The target is a post-transcriptional regulator from Enterococcus.

Target sequence: MKWWEKWYFGKSLRQKLSEFHGAGYEHVTIAELWEYCQWLWSKKKVQKKSEQRQLLQQVTPYDFFDYQQIQIRTHQESLQEMEDFSDLF

Starting antibody Fv, with VH and VL each numbered sequentially: VH: QITLKESGPTLVKPTQTLTLTCTVSGFSLTSYGVNWIRQPPGKALEWLGVIFGNGDTEYNAAFMSRLTITKDNSKNQVVLTMNNMDPVDTATYYCAREFDLTWSYTFDYWGQGTLVTVSS VL: DIQMTQSPSSLSASVGDRVTITCKASQDIIYFVAWYQQKPGKAPKLLIYDAKTRFTGVPDRFSGSGYGTDFTFTISSLQPEDIATYFCQQANSYPLTFGQGTKLEIK

This is the structural model for those sequences.
Amino acid sequence: MKWWEKWYFGKSLRQKLSEFHGAGYEHVTIAELWEYCQWLWSKKKVQKKSEQRQLLQQVTPYDFFDYQQIQIRTHQESLQEMEDFSDLF
Amino acid sequence: QITLKESGPTLVKPTQTLTLTCTVSGFSLTSYGVNWIRQPPGKALEWLGVIFGNGDTEYNAAFMSRLTITKDNSKNQVVLTMNNMDPVDTATYYCAREFDLTWSYTFDYWGQGTLVTVSS
Amino acid sequence: DIQMTQSPSSLSASVGDRVTITCKASQDIIYFVAWYQQKPGKAPKLLIYDAKTRFTGVPDRFSGSGYGTDFTFTISSLQPEDIATYFCQQANSYPLTFGQGTKLEIK
């Protein structure tokens, strides 16, 4: 985290985390939410900071957990590939 | 070594303007927010405001009408100006650096503080 | 403004004792609480941030916990050098606010 990221995104990020808490998702951390935001901005190829902050403000628990499921599936696929390789020996 | 040190007058008359200088060392004022916090004798700490790396400020609404925080990055100085001082403003005044390894507003290094007495 | 209510206001304990101090926030602050130590005549020092994370160089006997509005600071085995006043701070939103402090003394 760079100082300007905290200055520019910090309030919006904490507000979004509070929205997740109010919806019953108290286990979500600010680090997980920040990781998701960086992935989202990269996926959508958004580089302008004002547009990035607008996207952050629109984040929902549904989209966040959909991302989390994608991350879990990718990890499981990597482990399955390793298991398939070990079956050849 | 990271240090902050408050300096300025220790006695101010009611209605006068207080000016305190925080001199910092071991970090750049363009990279860290510096906050002012005061502690009236025997009472809780009160956050006054912050100046960020880019020079933007946030003030506690309770003091906003008479409070200004400025800085000179090249001199490593942050300046607190507080108008219309009153005996209730008697307190130890601290400057403190914002901790940058968290997304919350915490203070990793503090000055030793300076007692400002507002009295006739 | 978010009010931090700290208890107890003072505490006497013996060396080796487990010491517990609590803070209650008037609004949900998630885990954005910090704990500071202030020795007489000296500046506050950061001990714990984000409810449970120890600041660099802070001994393991200092710990924190809590979420939402209820937070706890613990010294697992009190040492003579731990005589100080301890403060909680809500670090979630401006204006930043502090508990009134707990003065810790050795019996």

All structures and effects on binding described here are computed predictions, not laboratory measurements.

## Design 1: VH position 104

What happens when VH Ser104, in CDR-H3, is mutated to Lys?

Prediction: Computed binding goes down sharply. In the parent, the backbone of Ser104 forms a hydrogen bond with target Lys6, whereas the mutant cannot be placed reliably on the target. A long, positive side chain may crowd this spot and repel the target's lysine. The starting design remains the parent.

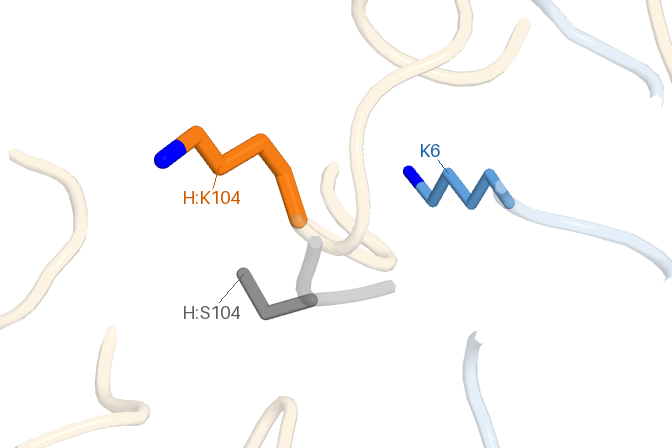
VH Ser104 to Lys, overlaid on the parent's pose beside target Lys6, with the old side chain gray, the new one orange and the target residue blue. Only one of the repeated predictions is pictured each time, with dashes for its possible hydrogen bonds; a bond that most other predictions lack is treated as absent in the text.

## Design 2: VH position 102

How does VH Thr102 to Gln, in the same loop, affect the design?

Prediction: The design is predicted to bind worse. Thr102 also hydrogen-bonds to target Lys6 through its backbone, and with Gln the arrangement of the complex becomes uncertain. Gln has the same backbone groups, so the short, branched side chain of Thr may matter for holding the loop in shape. Thr102 stays.

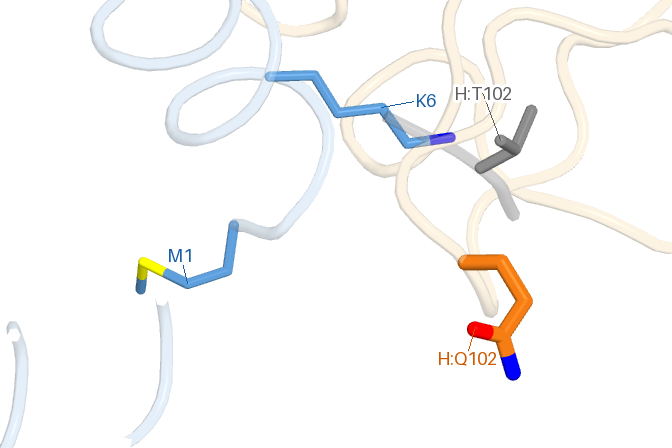
VH Thr102 to Gln, with target Met1 and Lys6.

## Design 3: VL position 28

What does VL Asp28 to Tyr do in CDR-L1?

Prediction: Predicted affinity is about the same. Asp28 rests against target His21 and hydrogen-bonds to it, while Tyr only grazes target Ser18 and His21. Meanwhile, the framework residue VL Tyr67 gains a hydrogen bond to His21 and loses one to the backbone of target Glu26. These shifts may roughly cancel, and the parent is kept.

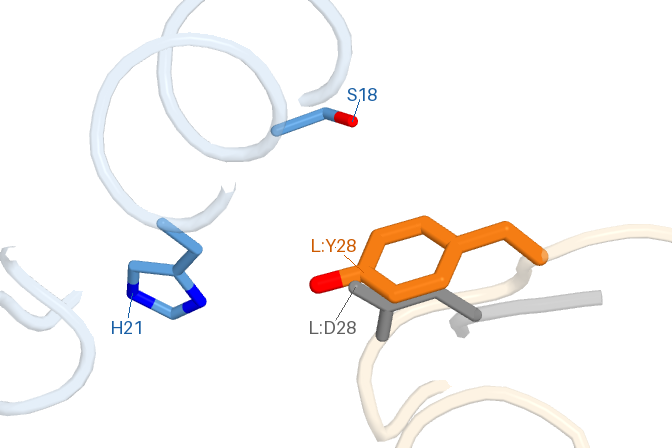
VL Asp28 to Tyr, with target Ser18 and His21.

## Design 4: VH 103 and VL 30

What follows from pairing VH Trp103 to Phe, in CDR-H3, with VL Ile30 to Leu, in CDR-L1?

Prediction: The modelled interface deteriorates. In the parent, Trp103 nestles among target Met1, Glu5, Lys6, Gly10, Leu13, Ile30 and Trp34, and its backbone hydrogen-bonds to target Arg14. VL Ile30 lies against target Leu17 and Ser18. The double mutant has no dependable binding geometry. Phe may underfill the tryptophan's site, or the different branching of Leu may fit poorly, but this design cannot separate the two. Neither is kept.

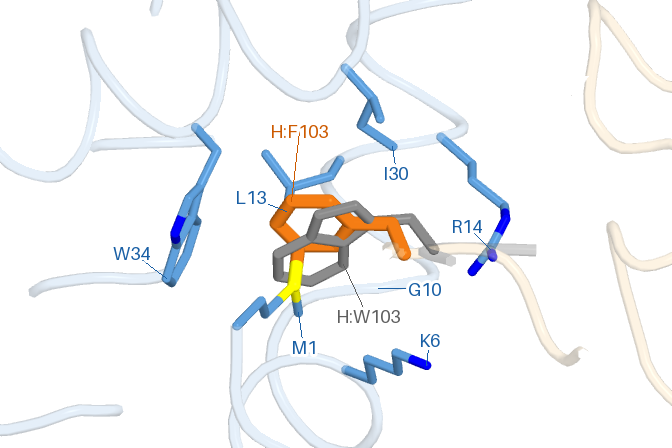
VH Trp103 to Phe, with target Met1, Lys6, Gly10, Leu13, Arg14, Ile30 and Trp34.

## Design 5: VH position 31

How does the design respond to VH Ser31 to Asp, in CDR-H1?

Prediction: Predicted affinity increases. The contacts do not explain why: Ser and Asp both just brush target Trp3, and VL Tyr67 loses its hydrogen bond to the backbone of target Glu26. One possibility is that added negative charge suits a target surface bearing Lys6, Lys11 and Arg14. This design, carrying VH Asp31, becomes the parent.

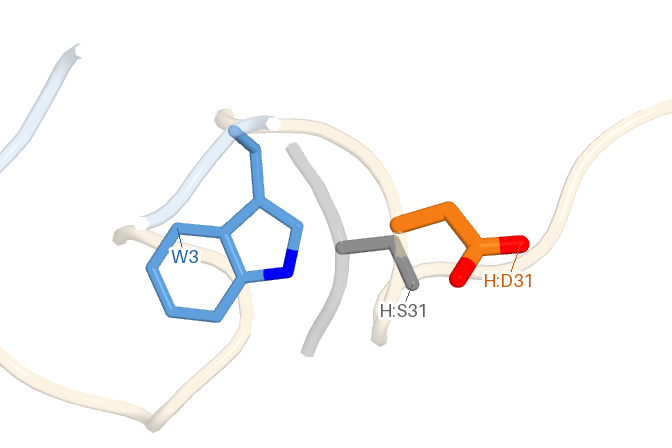
VH Ser31 to Asp, with target Trp3.

## Design 6: VH 54 and VH 103

What if VH Asn54 to Pro, in CDR-H2, accompanies VH Trp103 to Phe?

Prediction: There is a large predicted loss. The parent sets Asn54 against target Trp3 and Trp103 into its broad site, but the mutant yields no trustworthy model of the complex. Pro restricts the backbone and could distort CDR-H2, while Phe offers less surface than Trp. Either or both could be responsible, and both are dropped.

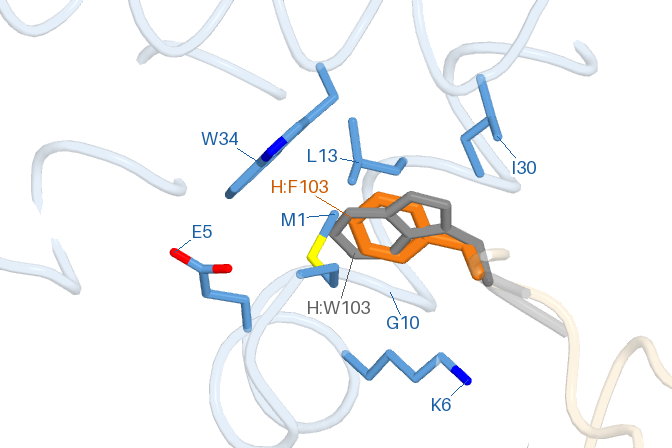
VH Trp103 to Phe, with target Met1, Glu5, Lys6, Gly10, Leu13, Ile30 and Trp34.

## Design 7: VL position 33

What is the effect of VL Val33 to Leu, in CDR-L1?

Prediction: Computed binding is essentially unchanged. Neither residue makes a consistent contact with the target, so this looks like a tolerated exchange of hydrophobic side chains outside the contact surface. The parent keeps Val33.

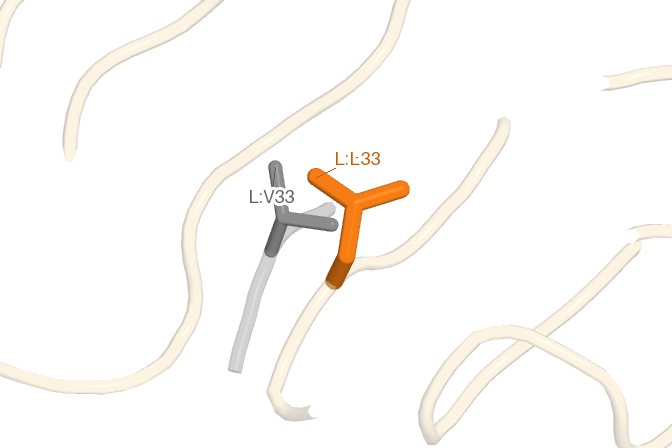
VL Val33 to Leu, with no target residue near enough to be drawn.

## Design 8: VH 104 and VL 93

How do VH Ser104 to Ala, in CDR-H3, and VL Ser93 to Asp, in CDR-L3, fare together?

Prediction: The pair is predicted to bind better. Ala104 preserves the backbone hydrogen bond to target Lys6, and VL position 93 has no lasting target contact before or after, so the contacts offer no explanation. Ala may suit a tight space where Lys did not, and Asp may add long-range attraction to the target's basic residues. Neither can be credited alone, and both pass into the new parent.

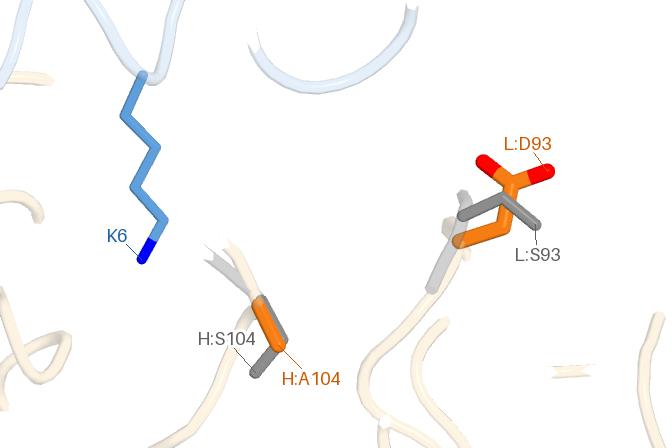
VH Ser104 to Ala and VL Ser93 to Asp, with target Lys6.

## Design 9: VH 98 and VL 28

What comes of combining VH Glu98 to Gln, in CDR-H3, with VL Asp28 to Ala?

Prediction: Predicted affinity decreases. Glu98 forms a salt bridge with target Lys6, which neutral Gln hardly reaches. VL Asp28 only skims target Ser18 in this parent, and Ala gives up even that. VH Asp100 gains a backbone-to-backbone hydrogen bond with target Met1. The missing salt bridge is a plausible cause, since VL position 28 tolerates Tyr in an earlier design, but neither mutation is tested alone. The parent stands.

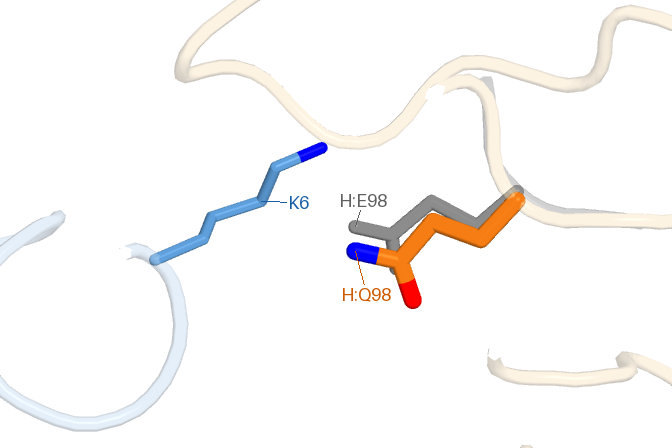
VH Glu98 to Gln, with target Lys6.

## Design 10: VL position 92

What happens with VL Asn92 to Ser, in CDR-L3?

Prediction: The result is a predicted loss. Asn92 hydrogen-bonds to target Arg14 through both its backbone and its side chain. Ser keeps only the backbone bond, probably because it is too short to stand in for the amide. VH Glu98 gains close contact with target Lys6, apparently without making up the difference. Asn92 is retained.

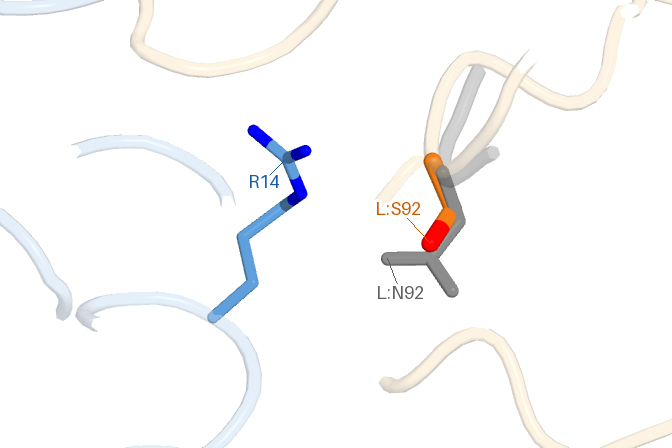
VL Asn92 to Ser, with target Arg14.

## Design 11: VL position 33

How does VL Val33 to Leu behave now that the parent carries VH Ala104 and VL Asp93?

Prediction: Predicted affinity again holds level. Val and Leu both still lack any steady contact with the target, which fits the same neutral result in two backgrounds. The mutation is not carried forward.

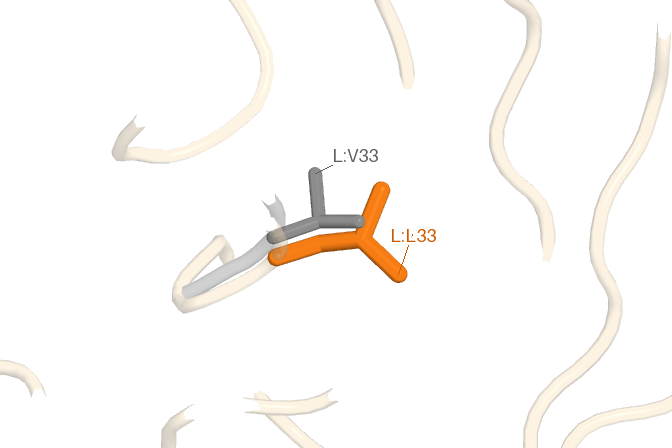
VL Val33 to Leu, with no target residue within drawing range.

## Design 12: VH position 53

What does VH Gly53 to Asn do in CDR-H2?

Prediction: Computed binding stays about where it is. Gly53 makes only glancing contact with target Trp3, whereas Asn settles against it. However, the backbone of VH Thr30 loses its hydrogen bond to the same tryptophan, so one interaction seems to be traded for another. The parent keeps Gly53.

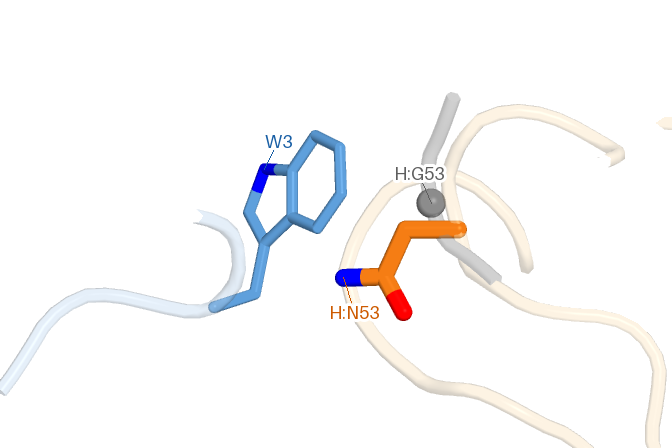
VH Gly53 to Asn, with target Trp3.

## Design 13: VH position 99

How does VH Phe99 to Trp, in CDR-H3, turn out?

Prediction: Computed binding goes down. Both residues hydrogen-bond to target Lys6 through the backbone, so target contacts do not account for the difference. The larger ring may fit less well within the antibody itself. Phe99 remains.

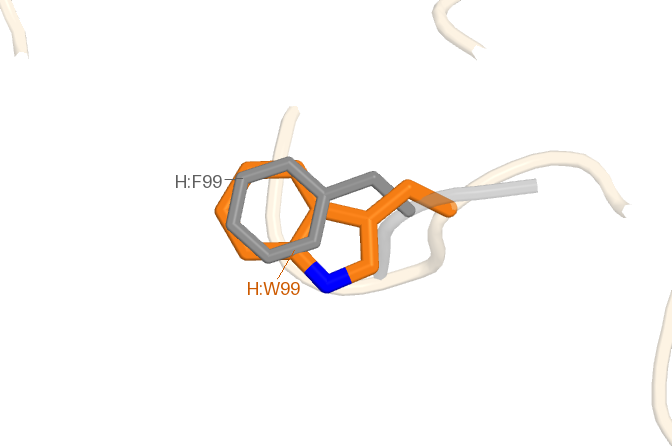
VH Phe99 to Trp, with no target residue close enough to appear.

## Design 14: VH position 103

What is the effect of VH Trp103 to Tyr on its own?

Prediction: The modelled interface deteriorates severely. Trp103 reaches from target Met1 and Lys6 across to Leu13, Ile30 and Trp34, and with Tyr the antibody finds no convincing placement. Here the predicted loss belongs to this position alone. The site appears to need the broad, fused rings of Trp, which a single ring with a polar hydroxyl does not replace. Trp103 stays.

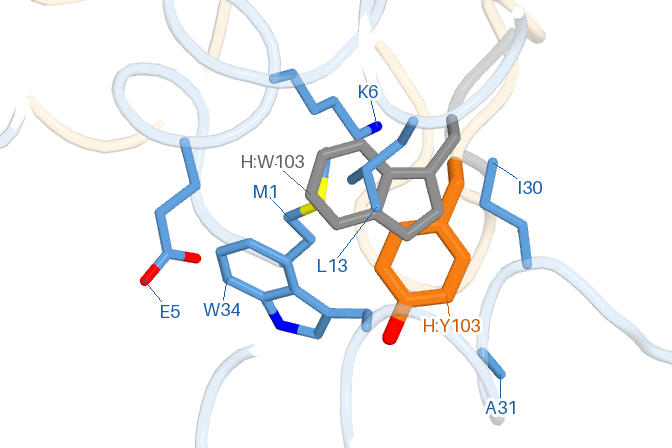
VH Trp103 to Tyr, with target Met1, Glu5, Lys6, Leu13, Ile30, Ala31 and Trp34.

## Design 15: VH 31 and VH 103

What results when VH Asp31 to Asn is paired with VH Trp103 to Phe?

Prediction: The design is predicted to bind far worse. Asp31 lightly touches target Trp3 in the parent and Trp103 is extensively engaged, but the mutant's position is too uncertain to assign contacts. Asn removes a negative charge, and Phe shrinks the aromatic surface. Their shares are unknown, although every design so far that replaces Trp103 shows a predicted loss. Neither mutation is adopted.

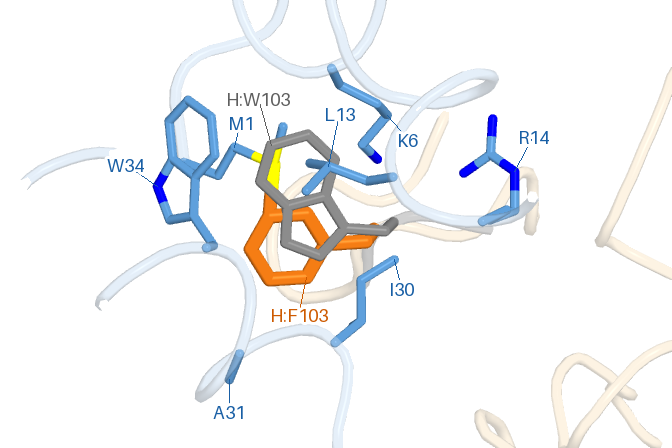
VH Trp103 to Phe, with target Met1, Lys6, Leu13, Arg14, Ile30, Ala31 and Trp34.

## Design 16: VH 100 and VL 92

How does the design fare with VH Asp100 to Trp, in CDR-H3, and VL Asn92 to Phe?

Prediction: Predicted affinity decreases. Asp100 scarcely meets target Met1, while Trp spreads over target Met1, Lys2 and Trp3. Phe92 leans on target Arg14 and keeps the backbone hydrogen bond, but cannot make the side-chain one. Ser at VL 92 lacks that bond too, suggesting that added packing does not replace it, though a cost from the bulky Trp100 cannot be excluded. The parent is unchanged.

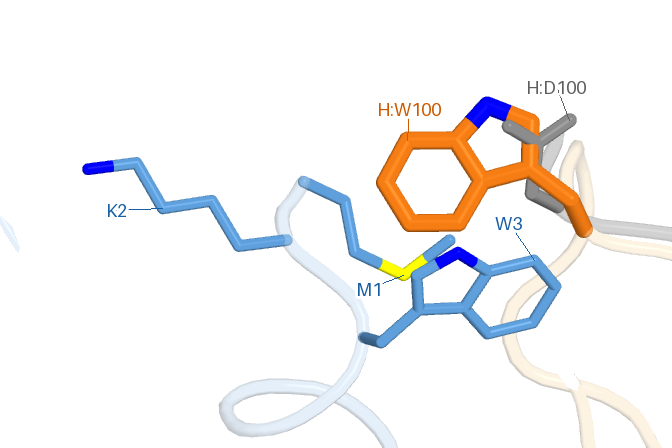
VH Asp100 to Trp, with target Met1, Lys2 and Trp3.

## Design 17: VH position 100

What does VH Asp100 to Leu do by itself?

Prediction: The modelled interface improves. Where Asp only grazes target Met1, Leu forms a backbone-to-backbone hydrogen bond with it and rests against target Trp3. VH Phe52 also gains contact with Trp3, and VH Glu98 fits closely against target Lys6. A medium-sized hydrophobic side chain probably suits this nonpolar patch better than a carboxylate does. Leu100 is kept.

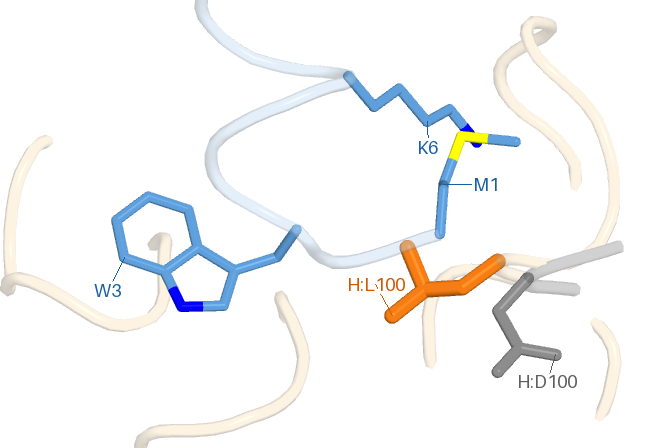
VH Asp100 to Leu, with target Met1, Trp3 and Lys6.

## The resulting antibody

Design 17 is the best overall, carrying VH Ser31 to Asp, VH Asp100 to Leu, VH Ser104 to Ala and VL Ser93 to Asp. It is predicted to bind far better than the starting design, and its interface is modelled with moderate confidence.

Final sequence: VH: QITLKESGPTLVKPTQTLTLTCTVSGFSLTDYGVNWIRQPPGKALEWLGVIFGNGDTEYNAAFMSRLTITKDNSKNQVVLTMNNMDPVDTATYYCAREFLLTWAYTFDYWGQGTLVTVSS VL: DIQMTQSPSSLSASVGDRVTITCKASQDIIYFVAWYQQKPGKAPKLLIYDAKTRFTGVPDRFSGSGYGTDFTFTISSLQPEDIATYFCQQANDYPLTFGQGTKLEIK

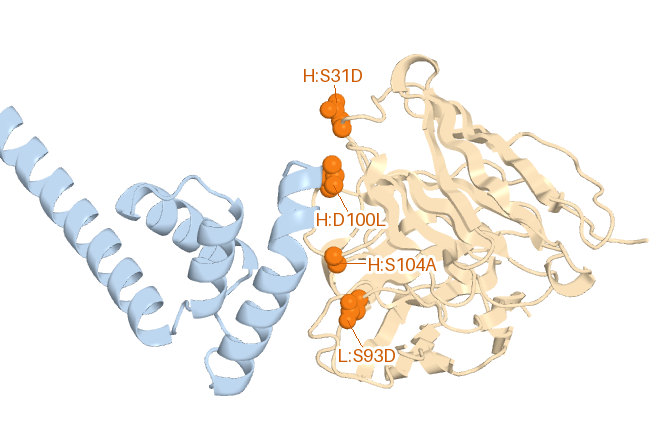
The whole final complex, with the target pale blue, the antibody pale orange and the side chains that differ from the start as orange spheres.

## What does this target want from a binder?

The predictions favor a CDR-H3 built around VH Trp103, which lies among target Met1, Glu5, Lys6, Gly10, Leu13, Ile30 and Trp34. The same loop holds target Lys6 through a salt bridge from acidic VH Glu98 and backbone hydrogen bonds from VH Phe99, Thr102 and a small residue at 104. Hydrophobic Leu is favored over Asp at VH 100, where it joins VH Thr30, Phe52 and Asn54 around target Trp3.

On the VL side, the predictions favor Asn92, whose amide hydrogen-bonds to target Arg14 while the aromatic VL Phe32 and VH Tyr105 lie against that arginine. VL Ile30, Tyr31 and Tyr67 extend the interface to target Ser18, Leu17 and His21, respectively. At the edges, Asp is favored at VH 31, and possibly at VL 93, where it is introduced only alongside VH Ala104.

The predictions argue against smaller aromatics at VH 103, Lys at VH 104, Gln at VH 102 and Trp at VH 99. They also disfavor designs that give up the salt bridge to target Lys6 or the side-chain hydrogen bond from VL 92 to target Arg14, even when new contacts appear elsewhere.